The nanobody in this run covered a patch of a BrnT family toxin from Azospirillum rugosum, made up of an extended loop with acidic and aromatic side chains and the helical surface beside it. No affinity was measured for any design, so every structure and outcome described here is a computed prediction.

Target sequence: MRYRIACSTLGINMRIARIGKLTFRQTSEEFEGFDWNEPNRDRHFAKHGIDFPIVAEVDWSKILKAPDTRKRYHPQRSVCLAFCPKLGRVLVIVYEKTDGVGTIISVRLANHVEEKLFHA

Starting nanobody: QVQLQESGGGLVQAGGSLRLSCAASGRTDSIFYIGWFRQAPGKEREFVAAINWSSGSTKYVDSVKGRFTISRDNSKNTVYLEMNSLKPEDTAVYYCGAAEFARGGIRRVSAYEYWGQGTQVTVSS

Structure prediction before any mutation:
Amino acid sequence: MRYRIACSTLGINMRIARIGKLTFRQTSEEFEGFDWNEPNRDRHFAKHGIDFPIVAEVDWSKILKAPDTRKRYHPQRSVCLAFCPKLGRVLVIVYEKTDGVGTIISVRLANHVEEKLFHA
Amino acid sequence: QVQLQESGGGLVQAGGSLRLSCAASGRTDSIFYIGWFRQAPGKEREFVAAINWSSGSTKYVDSVKGRFTISRDNSKNTVYLEMNSLKPEDTAVYYCGAAEFARGGIRRVSAYEYWGQGTQVTVSS
Repeated sequence: MRYRIACSTLGINMRIARIGKLTFRQTSEEFEGFDWNEPNRDRHFAKHGIDFPIVAEVDWSKILKAPDTRKRYHPQRSVCLAFCPKLGRVLVIVYEKTDGVGTIISVRLANHVEEKLFHA
Repeated sequence: QVQLQESGGGLVQAGGSLRLSCAASGRTDSIFYIGWFRQAPGKEREFVAAINWSSGSTKYVDSVKGRFTISRDNSKNTVYLEMNSLKPEDTAVYYCGAAEFARGGIRRVSAYEYWGQGTQVTVSS
């Protein structure tokens, strides 16, 4: 498992980290609403036990975000690590943002490596 | 199970100011977006401004930018719309709406599950 690379430049706290092909950068995210495909939501909940509506409970002011280069033909798709205060856990969220609306593709609990990376 | 009550409307001369209030009550813990919309006679209800309840982030329709300010007071479960430099074309019934997820986007009427009864704003020349 590839590990994170932490970087700070010129007194600016800009975190960069890698997991596999993904390069995560610390940032914030803003949405003018959420959306999702209901059949995908149902299948995803059955598989992971985490329902898409939880994204409204996430702290979007401090996330690690990467373009989703695992699927090259989805230019609006991002992967992020984000803390959910209600769960006390870091989530891995895959979403596409178009015109301010975040369409949720996937939400799962972060594993131990991802948790450590987020909190590092 | 969310109730919304608008107040603060009235008659004002062009160039004047009003502050609208939207008081939310009931099961408000799942509401993450509050929006103001307006409807002039014979027209569709249109977006004015919205606020993300948790982050405080705000958005406005272009025609009110710099004149209107949306804000919140979490201690009172109340959202305000401060309207300055009012014009006759701002005349409308103003509605507040509340949404859990604002599905499809905060600018869409259909994104809001709960609505108030409306408050009339009339701007005379």

Residues are numbered sequentially along each chain, without an antibody numbering scheme. At the outset, the binder's CDR3 ran along the target loop, with F101, G104 and I106 making backbone hydrogen bonds to target F34 and E32. Binder K59, R103 and R107 met the target's acidic side chains, while CDR1 touched target G33 and A56.

## Mutant 1: positions 33 and 101

Replacing Y with F at position 33 in CDR1 and F with D at position 101 in CDR3 greatly reduced predicted binding. No reliable complex emerged. Binder Y33 had rested on target G33, and F101 had lain against target W36, P53 and A56. A carboxylate would be poorly suited to that nonpolar site, although this pair could not assign the blame.

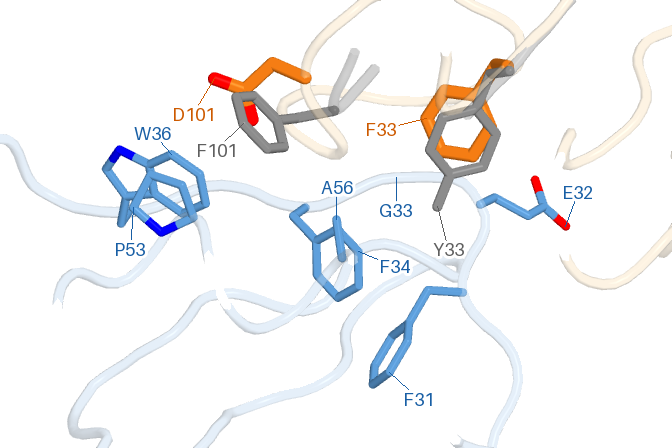
Y to F at position 33 and F to D at position 101, laid onto the earlier pose near target G33, F34, W36, P53 and A56, with old side chains gray, new ones orange and target residues blue. In every panel, a dashed line is a polar contact in that particular model; the text follows the consensus of the predictions, so the two can differ.

## Mutant 2: positions 102 and 106

A to P at position 102 and I to P at position 106, both in CDR3, ranked far worse than the starting design. Binder P102 settled against target G33, but P106 only grazed target E32, losing the isoleucine's packing and backbone hydrogen bond. Proline has no amide hydrogen and restricts the backbone, either of which could have disturbed the pairing. Binder F32 and S57 also lost their contacts, and a new salt bridge from binder R108 to target D35 did not compensate.

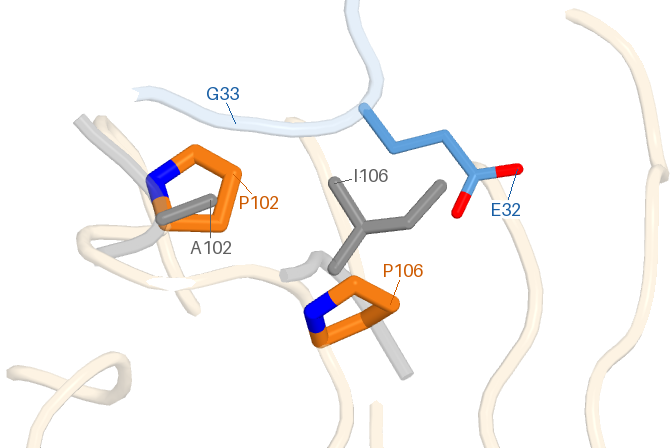
A to P at position 102 and I to P at position 106, beside target E32 and G33.

## Mutant 3: position 105

With G to S at position 105 in CDR3, the modelled interaction got much weaker. Neither residue did more than brush the target, but the neighbors rearranged. Binder F101 lost its backbone hydrogen bond to target F34, which binder A102 took up, and its contact with target W36. The glycine may have allowed a loop shape that serine could not easily adopt.

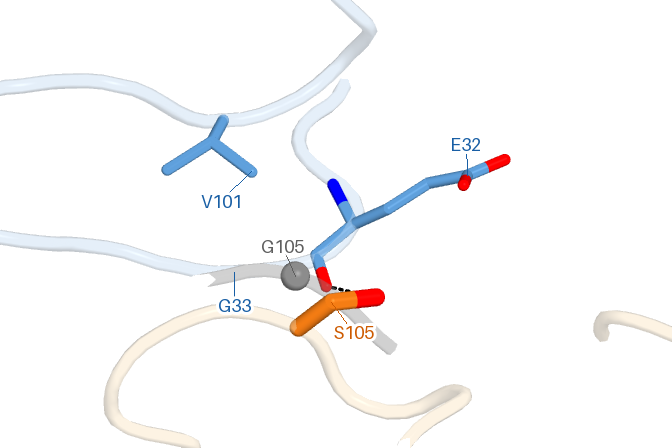
G to S at position 105, with target E32, G33 and V101.

## Mutant 4: positions 104 and 106

G to V at position 104, together with I to L at position 106, brought a large predicted loss. The original CDR3 residues had hydrogen bonded to the backbone of target F34 and E32, respectively, and the mutant could not be placed with any certainty. A branched valine may have crowded this close approach, but the leucine's share was unknown.

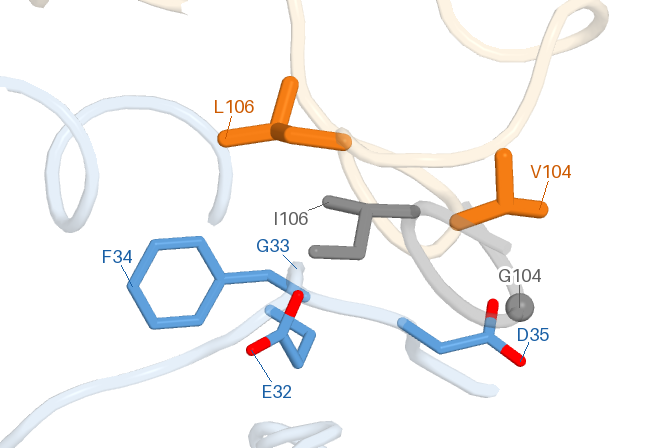
G to V at position 104 and I to L at position 106, along target E32, G33, F34 and D35.

## Mutant 5: positions 33 and 103

The combination of Y to D at position 33 and R to M at position 103 was computed to be highly unfavorable. It gave no dependable binding geometry. Binder R103, in CDR3, had formed salt bridges with target D35 and E38, which methionine cannot make. The aspartate, meanwhile, put a negative charge near an already acidic target loop. Either could have contributed.

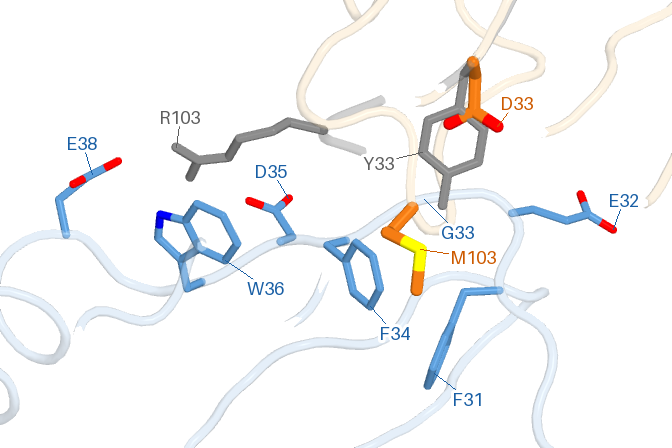
Y to D at position 33 and R to M at position 103, laid onto the earlier pose near target G33, D35, W36 and E38.

## Mutant 6: position 103

R to L at position 103 reduced predicted binding. Leucine kept the contact with target W36 and added target F34, but gave up the salt bridges to D35 and E38 and a hydrogen bond to the W36 backbone. Those polar interactions apparently outweighed the cost of holding an arginine near target R41.

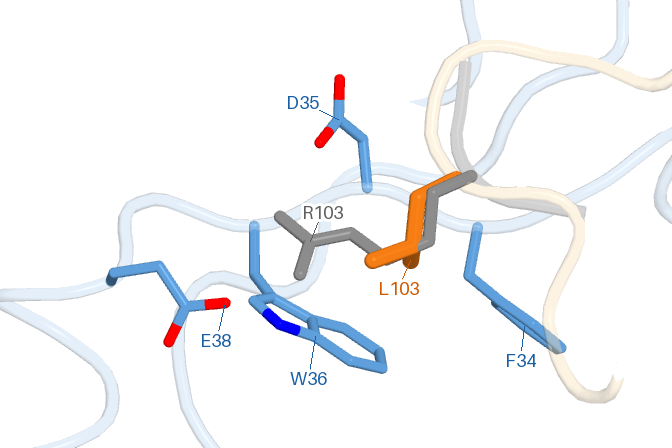
R to L at position 103, among target F34, D35, W36 and E38.

## Mutant 7: position 33

Y to F at position 33, by itself, improved predicted binding. The ring stayed on target G33 and now also reached target F34, so shedding the hydroxyl may have let it sit more comfortably. Elsewhere, binder S57 stopped leaning on target E30, and binder R103 was no longer close to target R41. This became the working design, and it implicated D101 as the likely problem in mutant 1.

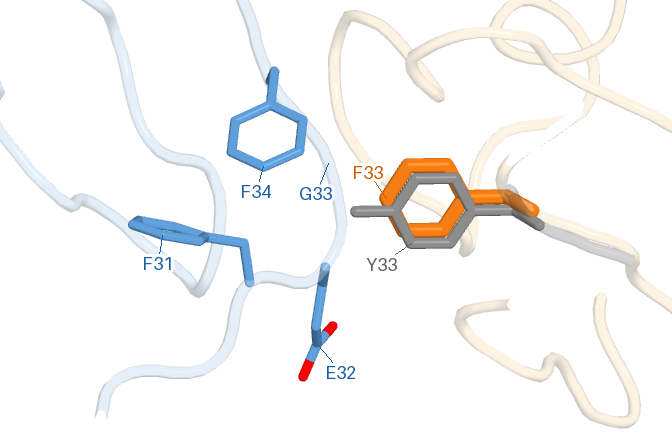
Y to F at position 33, beside target F31, E32, G33 and F34.

## Mutant 8: positions 59 and 107

Changing K to S at position 59 in CDR2 and R to L at position 107 in CDR3 made the modelled interaction much weaker than in the working design. Both basic residues had formed salt bridges with target E32. Serine offered a hydrogen bond instead, leucine found no lasting partner, and the binder shifted on the target. Charge pairing at E32 probably helped position it, though the two replacements were not separated.

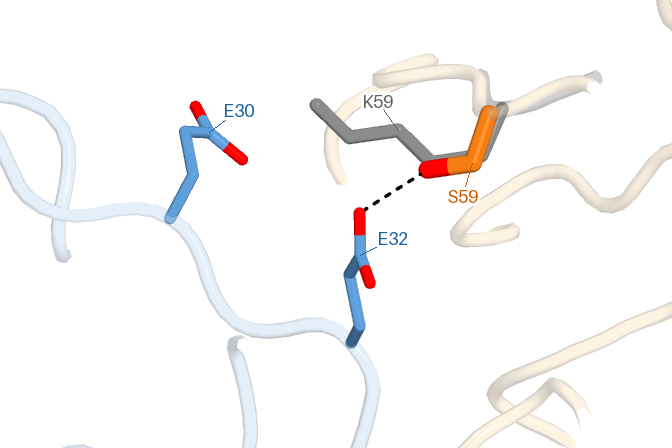
K to S at position 59, near target E30 and E32.

## Mutant 9: positions 32 and 105

F to Y at position 32 in CDR1, paired with G to L at position 105, ranked far worse. Binder F32 had lain against target A56 and E57, while G105 had only skimmed the surface. The mutant had no trustworthy arrangement to inspect, but the earlier result with serine made position 105 the stronger suspect.

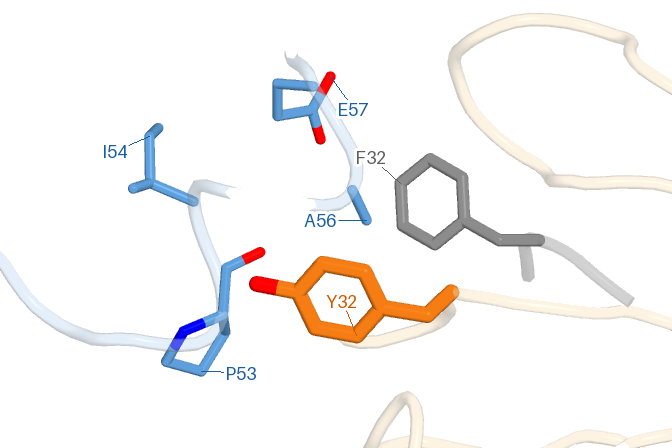
F to Y at position 32, near target P53, I54, A56 and E57.

## Mutant 10: position 101

F to W at position 101 produced a large predicted loss. Tryptophan kept the backbone hydrogen bond to target F34 and lay against F34, W36 and P53, but no longer against A56. The larger indole may have fitted poorly, although the contacts alone did not explain so steep a drop.

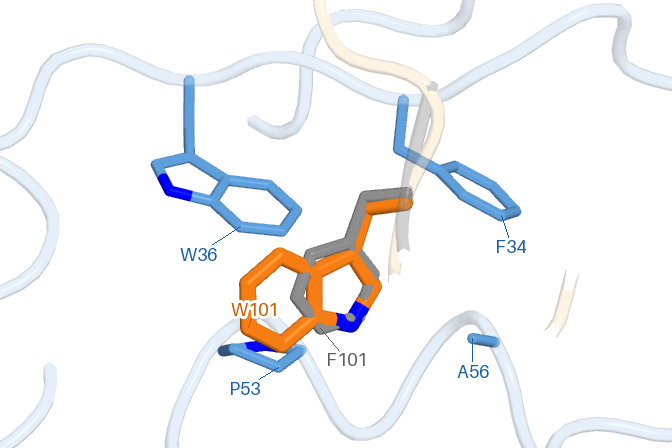
F to W at position 101, against target F34, W36, P53 and A56.

## Mutant 11: positions 54 and 108

S to R at position 54 in CDR2 and R to K at position 108 in CDR3 gave a predicted gain. The serine had hardly reached target A56, whereas arginine hydrogen bonded to its backbone. Position 108 had no persistent contact before or after. CDR1 also resettled, with binder F32 meeting target F34 and binder F33 trading target F34 for F31 and E32, while binder S57 lost its hydrogen bond to target E30. The arginine's reach was a plausible cause, but neither replacement was tested alone. Both entered the working design.

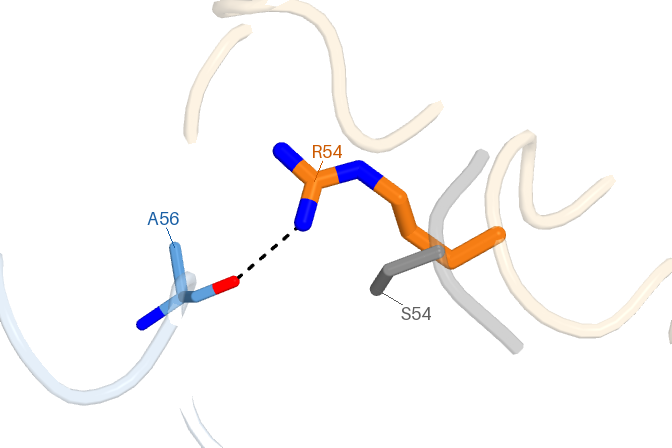
S to R at position 54, beside target A56.

## Mutant 12: position 100

E to R at position 100 in CDR3 left predicted binding essentially unchanged. The glutamate had had no stable partner on the target, while arginine touched target A56 and formed a salt bridge with E57. Such a bridge may only repay the cost of desolvating and ordering the side chains. The working design kept E100.

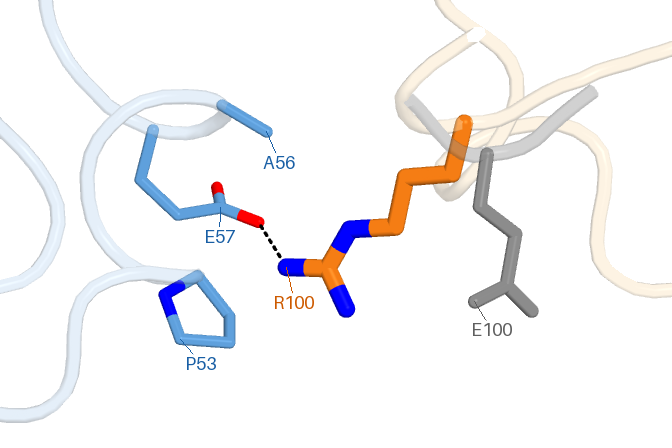
E to R at position 100, near target P53, A56 and E57.

## Mutant 13: position 32

With F to Y at position 32 as the sole replacement, the modelled interaction got stronger. Both rings lay against target F34 and A56, so the contacts did not reveal why. Y32 was carried forward, and its benefit here added to the suspicion that L105 had caused the loss in mutant 9.

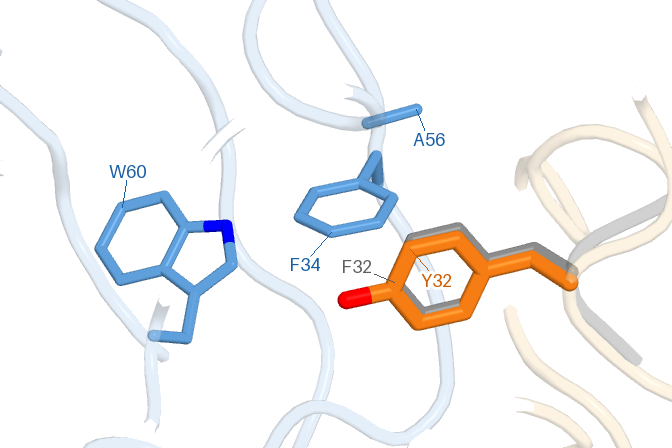
F to Y at position 32, with target F34, A56 and W60.

## Mutant 14: positions 32 and 104

Y to F at position 32 and G to L at position 104 sharply reduced predicted binding. No credible complex was obtained. In the working design, binder Y32 touched target F34 and A56, and the backbone of binder G104 now hydrogen bonded to target D35. Since this mutant differed from the previous working design only by L104, the leucine was the likely cause, perhaps through crowding or backbone strain.

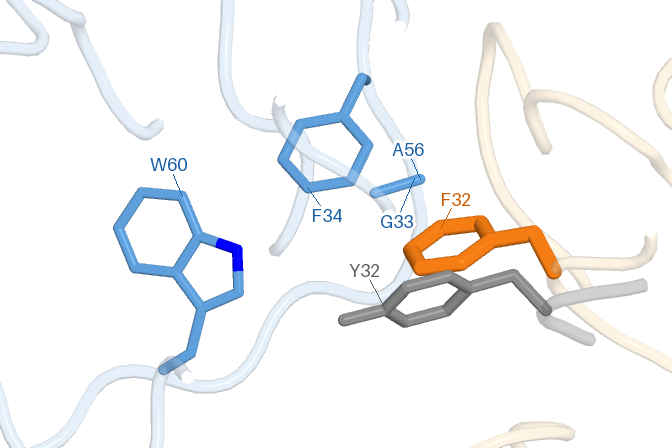
Y to F at position 32, near target G33, F34, A56 and W60.

## Mutant 15: position 32

Y to V at position 32 was computed to be unfavorable. Valine lost target F34 and made only glancing contact with A56, suggesting that it was too short to span what either aromatic ring had covered. Binder E100 also ended up near the like charge of target E57.

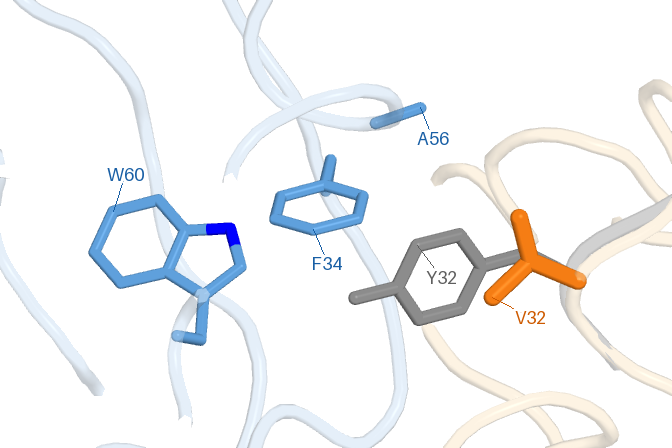
Y to V at position 32, with target F34, A56 and W60.

## Mutant 16: position 101

F to Y at position 101 ranked about level with the working design. Tyrosine preserved the backbone hydrogen bond to target F34 and the contacts with F34, W36, P53 and A56. The site seemed to accept a hydroxyl without rewarding it, and F101 stayed.

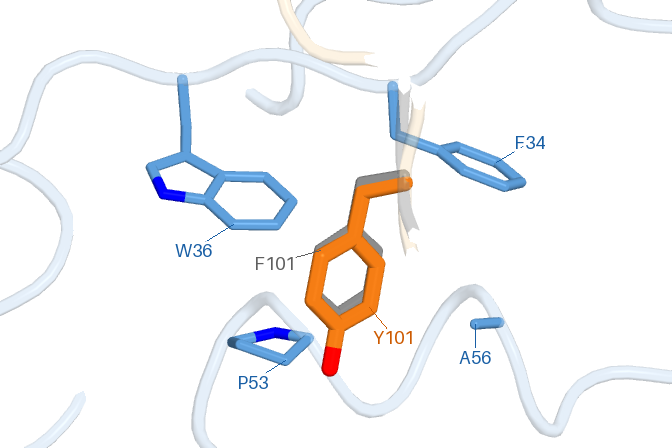
F to Y at position 101, against target F34, W36, P53 and A56.

## The final design

The best design was mutant 13, which carried F to Y at position 32, Y to F at position 33, S to R at position 54 and R to K at position 108. It ranked far better than the start, and its interface was predicted with confidence.

Final nanobody: QVQLQESGGGLVQAGGSLRLSCAASGRTDSIYFIGWFRQAPGKEREFVAAINWRSGSTKYVDSVKGRFTISRDNSKNTVYLEMNSLKPEDTAVYYCGAAEFARGGIRKVSAYEYWGQGTQVTVSS

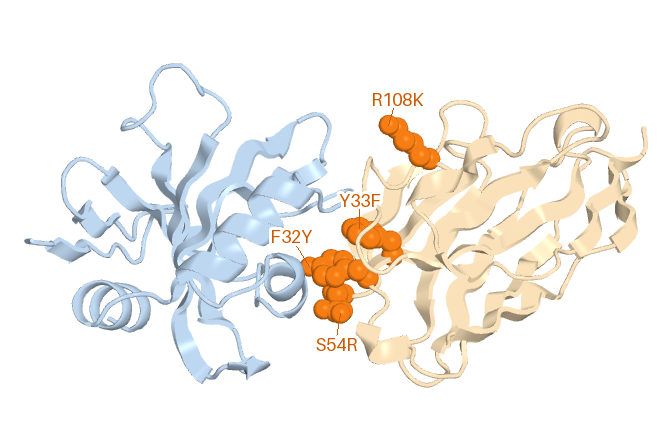
The whole final complex, with the target pale blue, the binder pale orange and side chains that differ from the start as orange spheres.

## What this target wants

The predictions favor a CDR3 that hydrogen bonds along the target loop from E32 to D35 through the backbone of binder positions 101, 104 and 106. They favor keeping glycine at 104 and 105, and prolines at 102 and 106 were poorly tolerated as a pair. Binder position 101 suits phenylalanine or tyrosine against target F34, W36, P53 and A56, with tryptophan and probably aspartate to be avoided.

In CDR1, the models prefer aromatic rings: tyrosine at 32, over target F34 and A56, and phenylalanine at 33, over target F31 to G33. They favor arginine at 103 for target D35 and E38, and retaining the basic pair at 59 and 107, of which K59 still bridged to target E32 in the final model. In CDR2, small polar residues at 52, 55 and 57 met target E30, and arginine at 54 may help by reaching the backbone of target A56. Positive charge was not rewarded everywhere, since the extra salt bridge from position 100 brought no predicted gain.